# Supplementary Note: Sequence Changes in a Nanobody Modelled Against a Translationally Controlled Tumor Protein Homolog

The surface considered here is a mixed one: neighbouring β-strands offer small greasy patches between polar side chains, a helix end contributes a basic residue, and nearby loops carry several acidic ones. It belongs to the translationally controlled tumor protein homolog from Dikarya, and the binder set against it was a nanobody of 116 residues.

Target sequence: MKLYKDILTGDDVFTDANPIQLVDDIAYEVDCAMITIGSVNVDTGANASAEEAEEGVDDQAVQVNNVVDSCKLQPTNFDKKSYLTYLKGYMKAVKKELESTNPGRVEGFEKGAAAFAKKIVNNFKNYEFYTTESMNPDGIVLLLNYREDGVTPFFTVWKDGLKEEKL

Starting nanobody: QVQLQESGGGLVQAGGSLRLSCVASGRTYDIIRSVWFRQAPGKERKFVAAIRRGGTTYAESVKGRFTISRDNAKNTVHLQMNSLKPEDTAVYYCHSTTRFSSVSYWGKGTQVTVSS

Structure prediction before any mutation:
């Protein structure tokens, strides 16, 4: 299992336990699942009690995003101007890391990032924004949207802002 | 923590209109996304329309006929359904997502029947 971490903060972002698709050689799209929470009790000796407890709770199931829950992602707010200001600083920080670790990638990153930023701006109203657990203002920001089915959440995450750790 | 109640369903002739309402109660100030889904008998639940900060989104089958809107003062989301067709017959469900912990809630549904 691979854990993807923010290269700037070391915080967890997502794992490959979720479906991952690379887009435009610049960003991952990570499909999330809504998981049920609010189980009344966890039985110490039997596995069946959680299903029975859920049946007895209420008619309106409570669900959470599995990536948000597992990586303790934190919601945040942006308007278009504040996001572009953040992104300018973020892209400089990632480029600086690439110049040290993978200088051959720098040109592809710069071109891809410019094109992807335009895509984000053109769809800005469709995104909700998350930080990693530490909420570092200079760290990676994840963009949440929904697939055409209206129920499947997915995160868009900058590829070059991530480092992989084998678990 | 959040409870959703739909209303406004009923029987209507093809070409007619209905206005659905979804009233939210509880910790409603955290709601960031509200969605209408529908489920026809024997079929899977399908997306109809969503409203969130900065915009609305519609399924292709309802675009131009349905309008989603929000009344923040009443914590209510509406679905105005115009030019109704028999294929719009379904149970319509309200769904809301809160900002903190990305938690979501479902309503119990309201029946819409469009007669030919």
């Amino acid at each position: 299992m691979k854990l993807y971490k923010d290269i700037l903060t070391g915080d967890d972002v997502f794992t490959d336990a979720n479906p991952i698709q690379l887009v435009d050689d610049i960003a991952y799209e990570v499909d999330c699942a809504m998981i049920t929470i609010g189980s009344v009790n966890v039985d110490t000796g039997a596995n069946a009690s959680a299903e029975e407890a859920e049946e007895g709770v209420d008619d309106q199931a409570v669900q959470v995003n599995n990536v948000v829950d597992s990586c303790k992602l934190q919601p945040t707010n942006f308007d278009k101007k504040s996001y572009l200001t953040y992104l300018k600083g973020y892209m400089k920080a990632v480029k600086k890391e690439l110049e040290s670790t993978n200088p051959g990638r720098v040109e592809g990153f710069e071109k891809g990032a410019a094109a992807f930023a335009k895509k984000i701006v053109n769809n800005f109203k469709n995104y909700e924004f998350y930080t990693t657990e530490s909420m570092n203002p200079d760290g990676i920001v994840l963009l949440l949207n929904y697939r055409e089915d209206g129920v499947t959440p997915f995160f868009t995450v900058w590829k070059d802002g991530l480092k992989e750790e084998k678990l | 923590q959040v409870q959703l109640q739909e209303s406004g369903g009923g029987l209507v002739q093809a070409g007619g209109s209905l206005r659905l309402s979804c009233v939210a109660s509880g910790r409603t100030y955290d709601i960031i996304r509200s969605v209408w889904f529908r489920q026809a008998p024997g079929k899977e639940r399908k997306f109809v329309a969503a409203i969130r900060r900065g915009g609305t989104t519609y399924a292709e089958s309802v675009k131009g006929r349905f309008t989603i809107s929000r009344d923040n003062a009443k914590n209510t989301v509406h679905l105005q359904m115009n030019s109704l067709k028999p294929e719009d017959t379904a149970v319509y469900y309200c769904h809301s997502t809160t900002r903190f912990s990305s938690v979501s809630y479902w309503g119990k549904g309201t029946q819409v029947t469009v007669s030919s």

Both chains are numbered sequentially from their first residue, so nanobody positions do not follow an antibody numbering scheme. On the target, the strands include Val64, Asn65, Pro75, Glu128, Tyr130, Leu144 and Tyr146; Lys125 and Asn126 lie at the helix end, and Asp59, Glu148 and Asp149 in loops. The starting nanobody could not be placed on this surface with confidence. No molecule described below was made or assayed: the structures and the effects on binding are all computed. Each candidate was compared with the incumbent, the most favored design up to that point.

## 1. Ser101 to Gly

The first candidate changed Ser101, in CDR3 of the nanobody, to Gly. It was predicted to bind better than the starting design and became the incumbent. Ser101 had no dependable placement to describe. Gly101 did, though it only grazed the target's Val64 and Val68. Glycine's lack of a side chain may have let the loop lie closer to this surface, but such light contacts do not fully explain the gain.

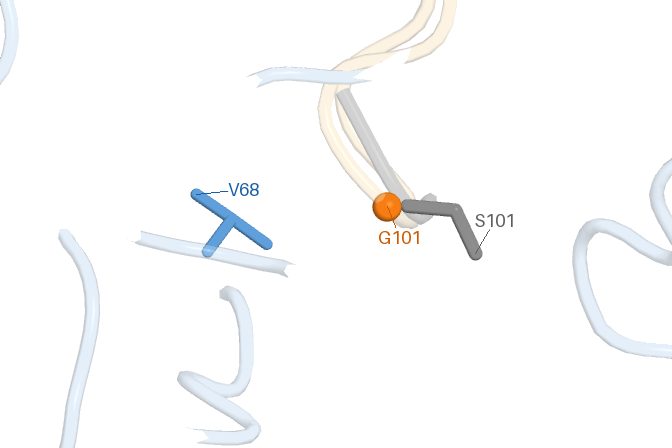
Close-up of Ser101 to Gly in the nanobody, with the old side chain in gray, the new residue in orange and the target's Val68 in blue. Each close-up shows one of several predicted models, with close polar atoms joined by dashes; only those that persist from model to model count as bonds in the text.

## 2. Tyr29 to Ile

The change here was Tyr29 to Ile, in CDR1. It was predicted to be harmful, and the incumbent was kept. Tyr29 had made no lasting contact with the target, and with Ile29 the nanobody no longer had a reliable placement. No lost contact accounts for this. An indirect effect, from swapping a polar aromatic residue for a purely aliphatic one, is possible but was not shown.

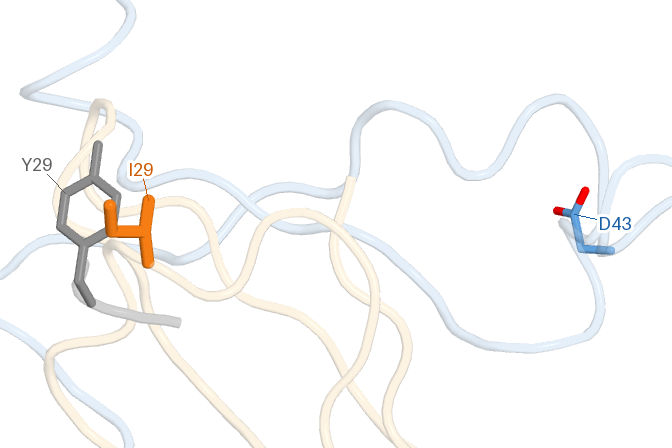
Close-up of Tyr29 to Ile in the nanobody, with the target's Asp43.

## 3. Arg52 to Leu and Thr97 to Met

This candidate carried two changes, Arg52 to Leu in CDR2 and Thr97 to Met in CDR3. Together they were predicted to be severely damaging, so neither was carried forward. In the incumbent, Arg52 hydrogen-bonded to the target's Asn126 and Asn145 and lay against Asn126, while Thr97 made only slight contact with Tyr146. The variant had no trustworthy pose. Leucine cannot form side-chain hydrogen bonds, which may have contributed, but the pair does not show how the harm was divided.

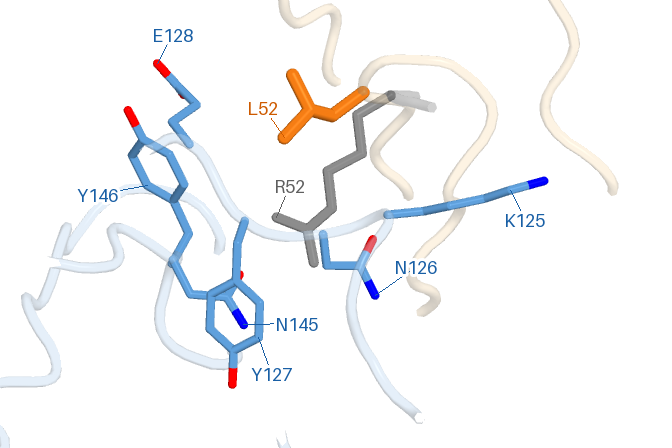
Close-up of Arg52 to Leu in the nanobody, with the target's Lys125, Asn126, Glu128, Asn145 and Tyr146 among the residues drawn.

## 4. Arg33 to Tyr and Arg53 to Lys

Two changes were made together: Arg33 to Tyr in CDR1 and Arg53 to Lys in CDR2. The modelled interface improved, and both entered the incumbent. Tyr33 kept the contacts of Arg33, resting on the target's Tyr146 and hydrogen-bonding to the backbone of Gly150. Lys53 still touched Lys125 lightly but lost its slight contacts with Tyr127 and Glu128. Elsewhere, Ser102 settled on Val68 and Ser104 on Gln63, while Arg52 lost its hydrogen bond to Asn126. Tyrosine's ring may suit the aromatic Tyr146, but the gain cannot be assigned to either change alone.

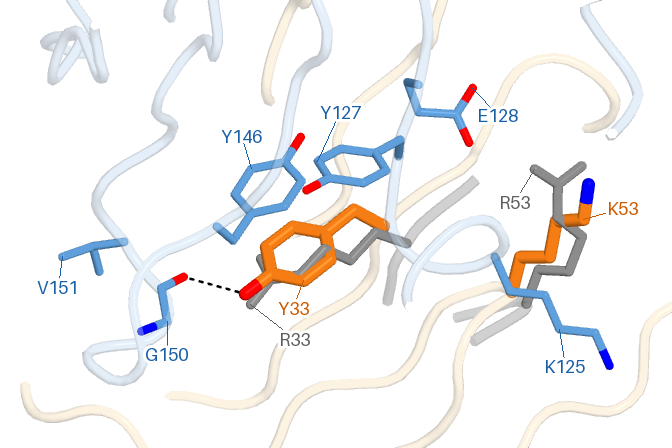
Close-up of Arg33 to Tyr and Arg53 to Lys in the nanobody, with the target's Lys125, Glu128, Tyr146 and Gly150 among the residues drawn.

## 5. Arg52 to Tyr

Arg52 in CDR2 was changed to Tyr, this time alone. The candidate was predicted to bind far worse, and the incumbent stood. Arg52 had been lying against the target's Asn126 and hydrogen-bonding to Asn145; with Tyr52, no placement could be trusted. Tyrosine can hydrogen-bond, but it is uncharged and differs in shape from arginine's long, flexible chain. Polarity alone was therefore probably not enough here.

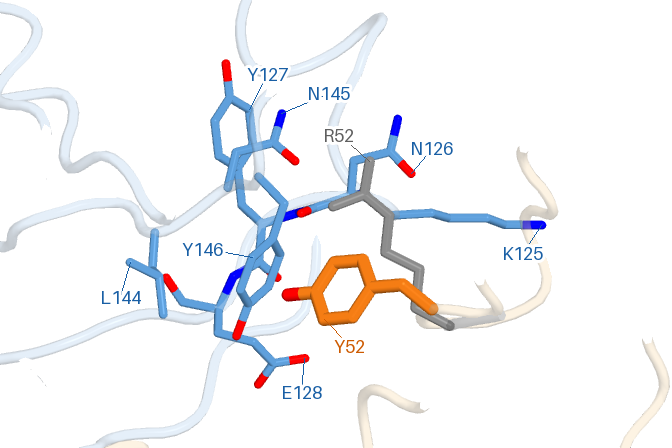
Close-up of Arg52 to Tyr, with the variant laid onto the earlier design's pose and the target's Asn126, Asn145 and Tyr146 among the residues drawn.

## 6. Thr57 to Val

The change was Thr57 to Val, near the end of CDR2. It was predicted to be advantageous, and Val57 joined the incumbent. Thr57 had no stable contact with the target; Val57 made faint ones with Glu148 and Gly150. At the same time, Arg52 no longer lay against Asn126, and Ser104 came away from Gln63. Valine's greater hydrophobicity may have helped, but the modest contacts gained and lost do not really explain the result.

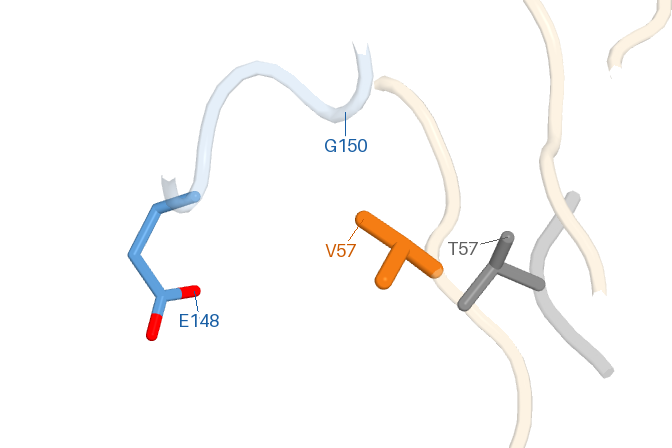
Close-up of Thr57 to Val in the nanobody, with the target's Glu148 and Gly150.

## 7. Arg52 to Glu

Arg52 was changed again, now to Glu, which reversed its charge. The modelled interaction became much weaker, and Arg52 was retained. In the incumbent it made light contact with the target's Asn126 and Asn145; the Glu52 variant had no dependable pose. Glutamate is polar but shorter than arginine and negatively charged. The positive charge, the length or both may matter at this position.

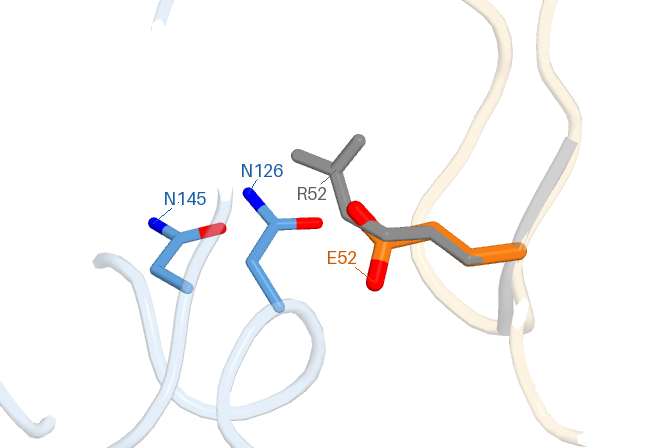
Close-up of Arg52 to Glu, with the variant laid onto the earlier design's pose and the target's Asn126 and Asn145.

## 8. Ser102 to Met

Ser102, in the middle of CDR3, was changed to Met. The modelled interface improved greatly, and Met102 was carried forward. Both residues shared a backbone-to-backbone hydrogen bond with the target's Asn65 and sat against Asn65 and Val68. Met102 also reached Tyr130 and Leu144, while Phe47 of the nanobody lost its contact with Asp149. The likeliest reason is that methionine's larger, hydrophobic side chain covered more of this greasy patch than serine could.

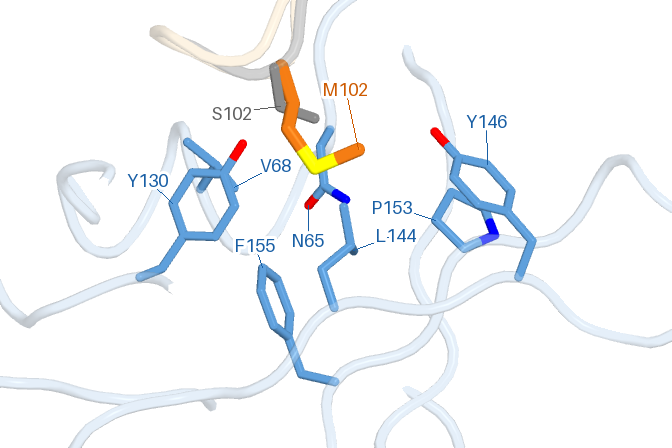
Close-up of Ser102 to Met in the nanobody, with the target's Asn65, Val68, Tyr130 and Leu144 among the residues drawn.

## 9. Gly54 to Asp and Gly55 to Ser

Adjacent CDR2 glycines were altered together: Gly54 to Asp and Gly55 to Ser. The pair was predicted to be strongly damaging and was dropped. Gly54 had touched the target's Lys125 and Asn126 lightly; Asp54 pressed more firmly on Lys125. Residue 55 stayed in slight contact with Asn126 throughout. Phe47 regained Asp149, but Arg52 lost its hydrogen bond to Asn126. An acid beside a lysine looks favorable on charge, yet no salt bridge appeared. Added side-chain bulk may have cost more, though the two changes were not separated.

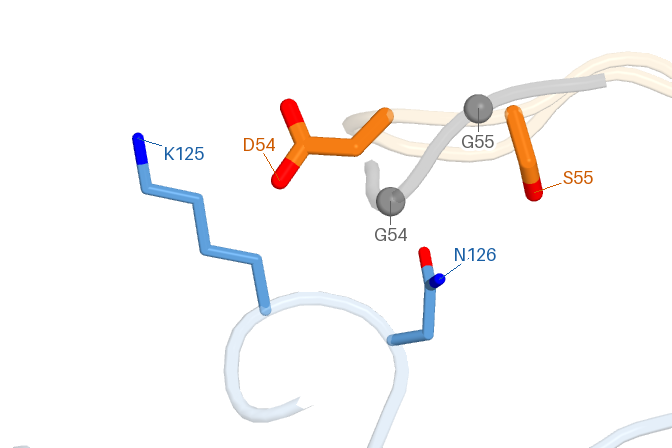
Close-up of Gly54 to Asp and Gly55 to Ser in the nanobody, with the target's Lys125 and Asn126.

## 10. Gly54 to Glu

Here Gly54 alone was changed, to Glu. The candidate was predicted to bind far worse, leaving the incumbent in place. The slight contacts of Gly54 with the target's Lys125 and Asn126 gave way to a model with no confident placement. As with aspartate, opposite charge to Lys125 did not bring a predicted benefit. A plausible reading is that this spot has little room for a larger side chain.

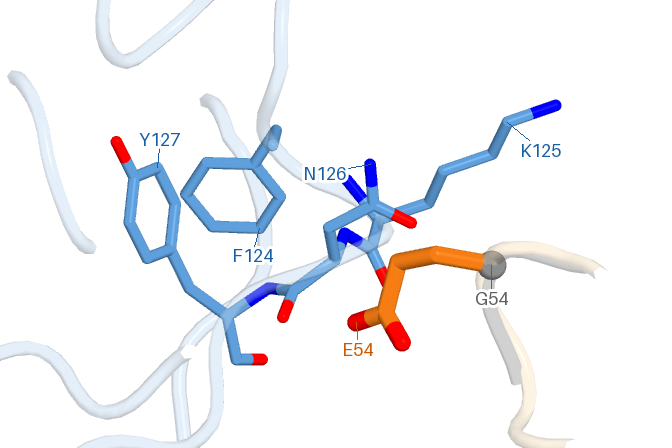
Close-up of Gly54 to Glu, with the variant laid onto the earlier design's pose and the target's Lys125 and Asn126 among the residues drawn.

## 11. Lys53 to Gly and Phe100 to Ile

This candidate combined Lys53 to Gly in CDR2 with Phe100 to Ile in CDR3. The modelled interface deteriorated, and neither change was kept. Lys53 had lightly touched the target's Lys125, Tyr127 and Glu128; Gly53 reached only Lys125. Phe100 had rested on Pro75, where Ile100 made just a passing contact. Losing a positive side chain near Glu128 may have hurt, but this pair alone cannot separate that from the loss of the aromatic ring.

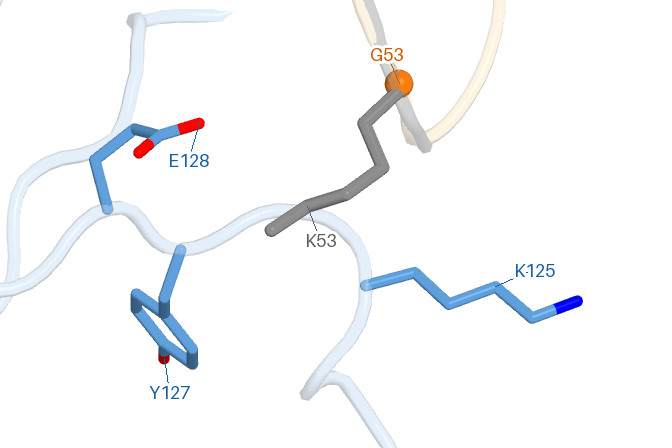
Close-up of Lys53 to Gly in the nanobody, with the target's Lys125, Tyr127 and Glu128.

## 12. Arg99 to Glu

Arg99, in CDR3, was changed to Glu. This was predicted to be damaging, and Arg99 stayed. Both residues sat against the target's Pro75 and used their own backbone to hydrogen-bond with Tyr130. Arg99's side chain had also hydrogen-bonded to the backbone of Thr76; Glu99 lost that bond and lay near Glu128. Repulsion between these like charges is a reasonable explanation. New hydrogen bonds from Lys53 to the backbone of Tyr127 and from Ser104 to Gln63 did not offset the predicted loss.

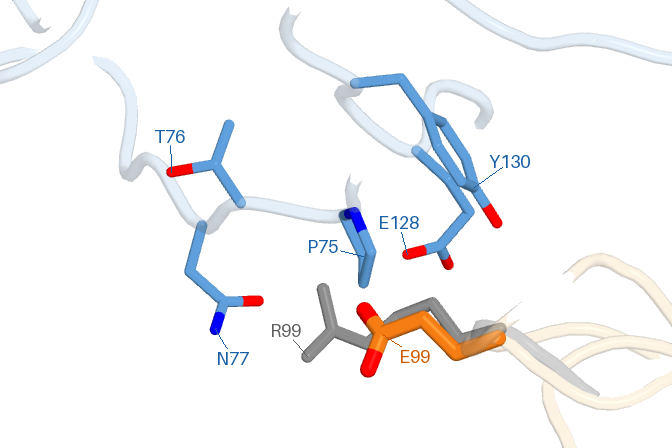
Close-up of Arg99 to Glu in the nanobody, with the target's Pro75, Thr76, Glu128 and Tyr130 among the residues drawn.

## 13. Phe100 to Ile

Phe100 to Ile was now tried by itself. It was predicted to be tolerated, with essentially no change in binding, and the incumbent kept Phe100. The ring's contact with the target's Pro75 shrank to a slight touch from Ile100. Either hydrophobic side chain apparently suffices here. By comparison with the earlier pair, this result points to Lys53 to Gly as the more likely source of that candidate's predicted loss.

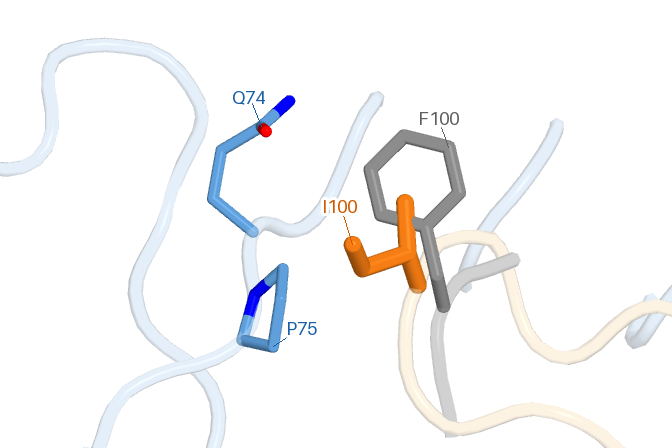
Close-up of Phe100 to Ile in the nanobody, with the target's Gln74 and Pro75.

## 14. Gly54 to Glu and Phe100 to Ile

Gly54 to Glu was paired with Phe100 to Ile. Together they were predicted to be highly damaging, and the incumbent was unchanged. Glu54 kept light contact with the target's Lys125 but not Asn126, and Ile100 only skimmed Pro75. The nanobody's placement moved, Arg52 lost its hydrogen bond to Asn126, and Arg99 left Pro75. Since Phe100 to Ile alone was nearly neutral, Glu54 is the likelier cause, again consistent with limited room at this position.

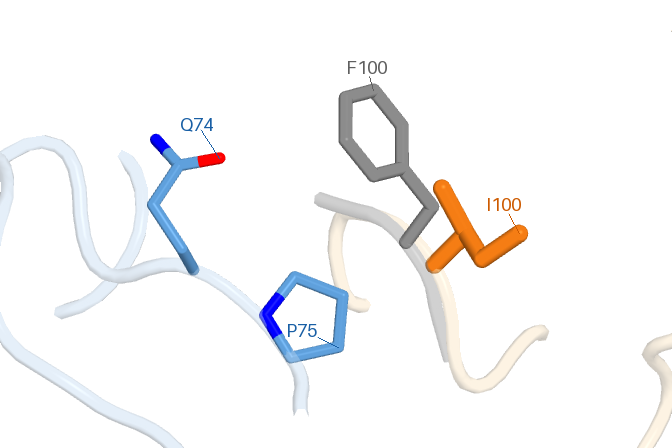
Close-up of Phe100 to Ile in the candidate that also carried Gly54 to Glu, with the target's Gln74 and Pro75.

## 15. Gly101 to Thr

Gly101, in CDR3, was changed to Thr. The modelled interaction became far weaker, and Gly101 was retained. Gly101 had lightly touched the target's Val64, Asn65 and Val68; Thr101 kept only the two valines. The pose shifted, and Arg52's hydrogen bond to Asn126 disappeared. Threonine's bulkier side chain may not have fitted where the loop runs close to the target.

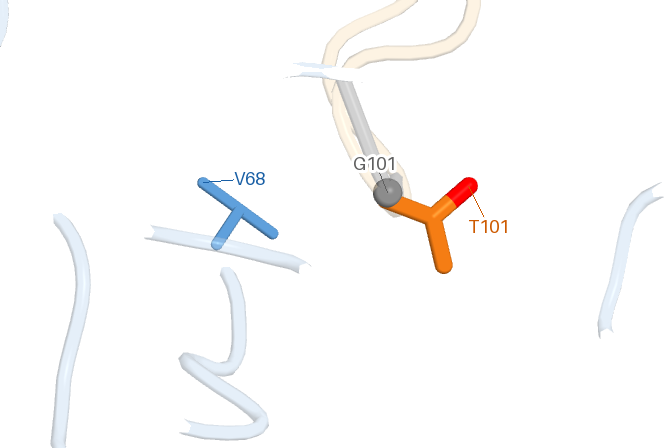
Close-up of Gly101 to Thr in the nanobody, with the target's Val68.

## The final design

The overall best was the candidate that introduced Met102. It carried Tyr33, Lys53, Val57, Gly101 and Met102, was predicted to bind far better than the starting nanobody, and had a confidently modelled interface.

Final nanobody: QVQLQESGGGLVQAGGSLRLSCVASGRTYDIIYSVWFRQAPGKERKFVAAIRKGGTVYAESVKGRFTISRDNAKNTVHLQMNSLKPEDTAVYYCHSTTRFGMVSYWGKGTQVTVSS

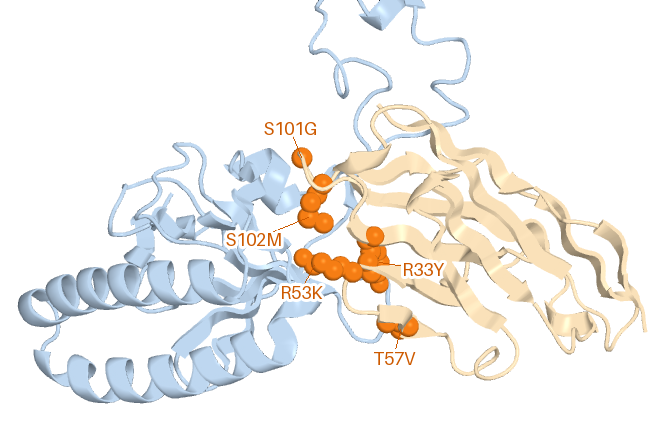
The whole final complex, with the target in pale blue, the nanobody in pale orange and the side chains that differ from the start as orange spheres.

## What this target wants from a binder

The predictions favored a hydrophobic side chain at nanobody position 102, where Met102 covered the target's Val68, Tyr130 and Leu144. Next to it, position 101 favored glycine: serine and threonine both fared worse.

Position 52 favored arginine, facing Asn126 and Asn145. Tyrosine and glutamate each failed there alone, and leucine failed alongside a second change. Position 99 also favored arginine over glutamate, near Thr76 and Glu128. Lysine at 53 appeared preferable to glycine, while its advantage over arginine was never isolated from Tyr33. That tyrosine sat well against Tyr146 and Gly150.

Position 54 favored glycine; acidic residues there were predicted to be harmful despite nearby Lys125, although aspartate was tried only with a neighboring change. Position 100 accepted phenylalanine or isoleucine. Valine at 57 and tyrosine at 29 were favored for reasons the contacts leave unclear.

Other modelled contacts came from residues never varied, including Phe37 and Phe47 against Val151, Trp106 hydrogen-bonded to Gln63, and Lys108 in a salt bridge with Asp59. Overall, the predictions favor greasy cover over the strand patch, positive side chains at 52 and 99, and small residues where the loops run close. They advise against acids at 52, 54 and 99, and against added bulk at 54 and 101.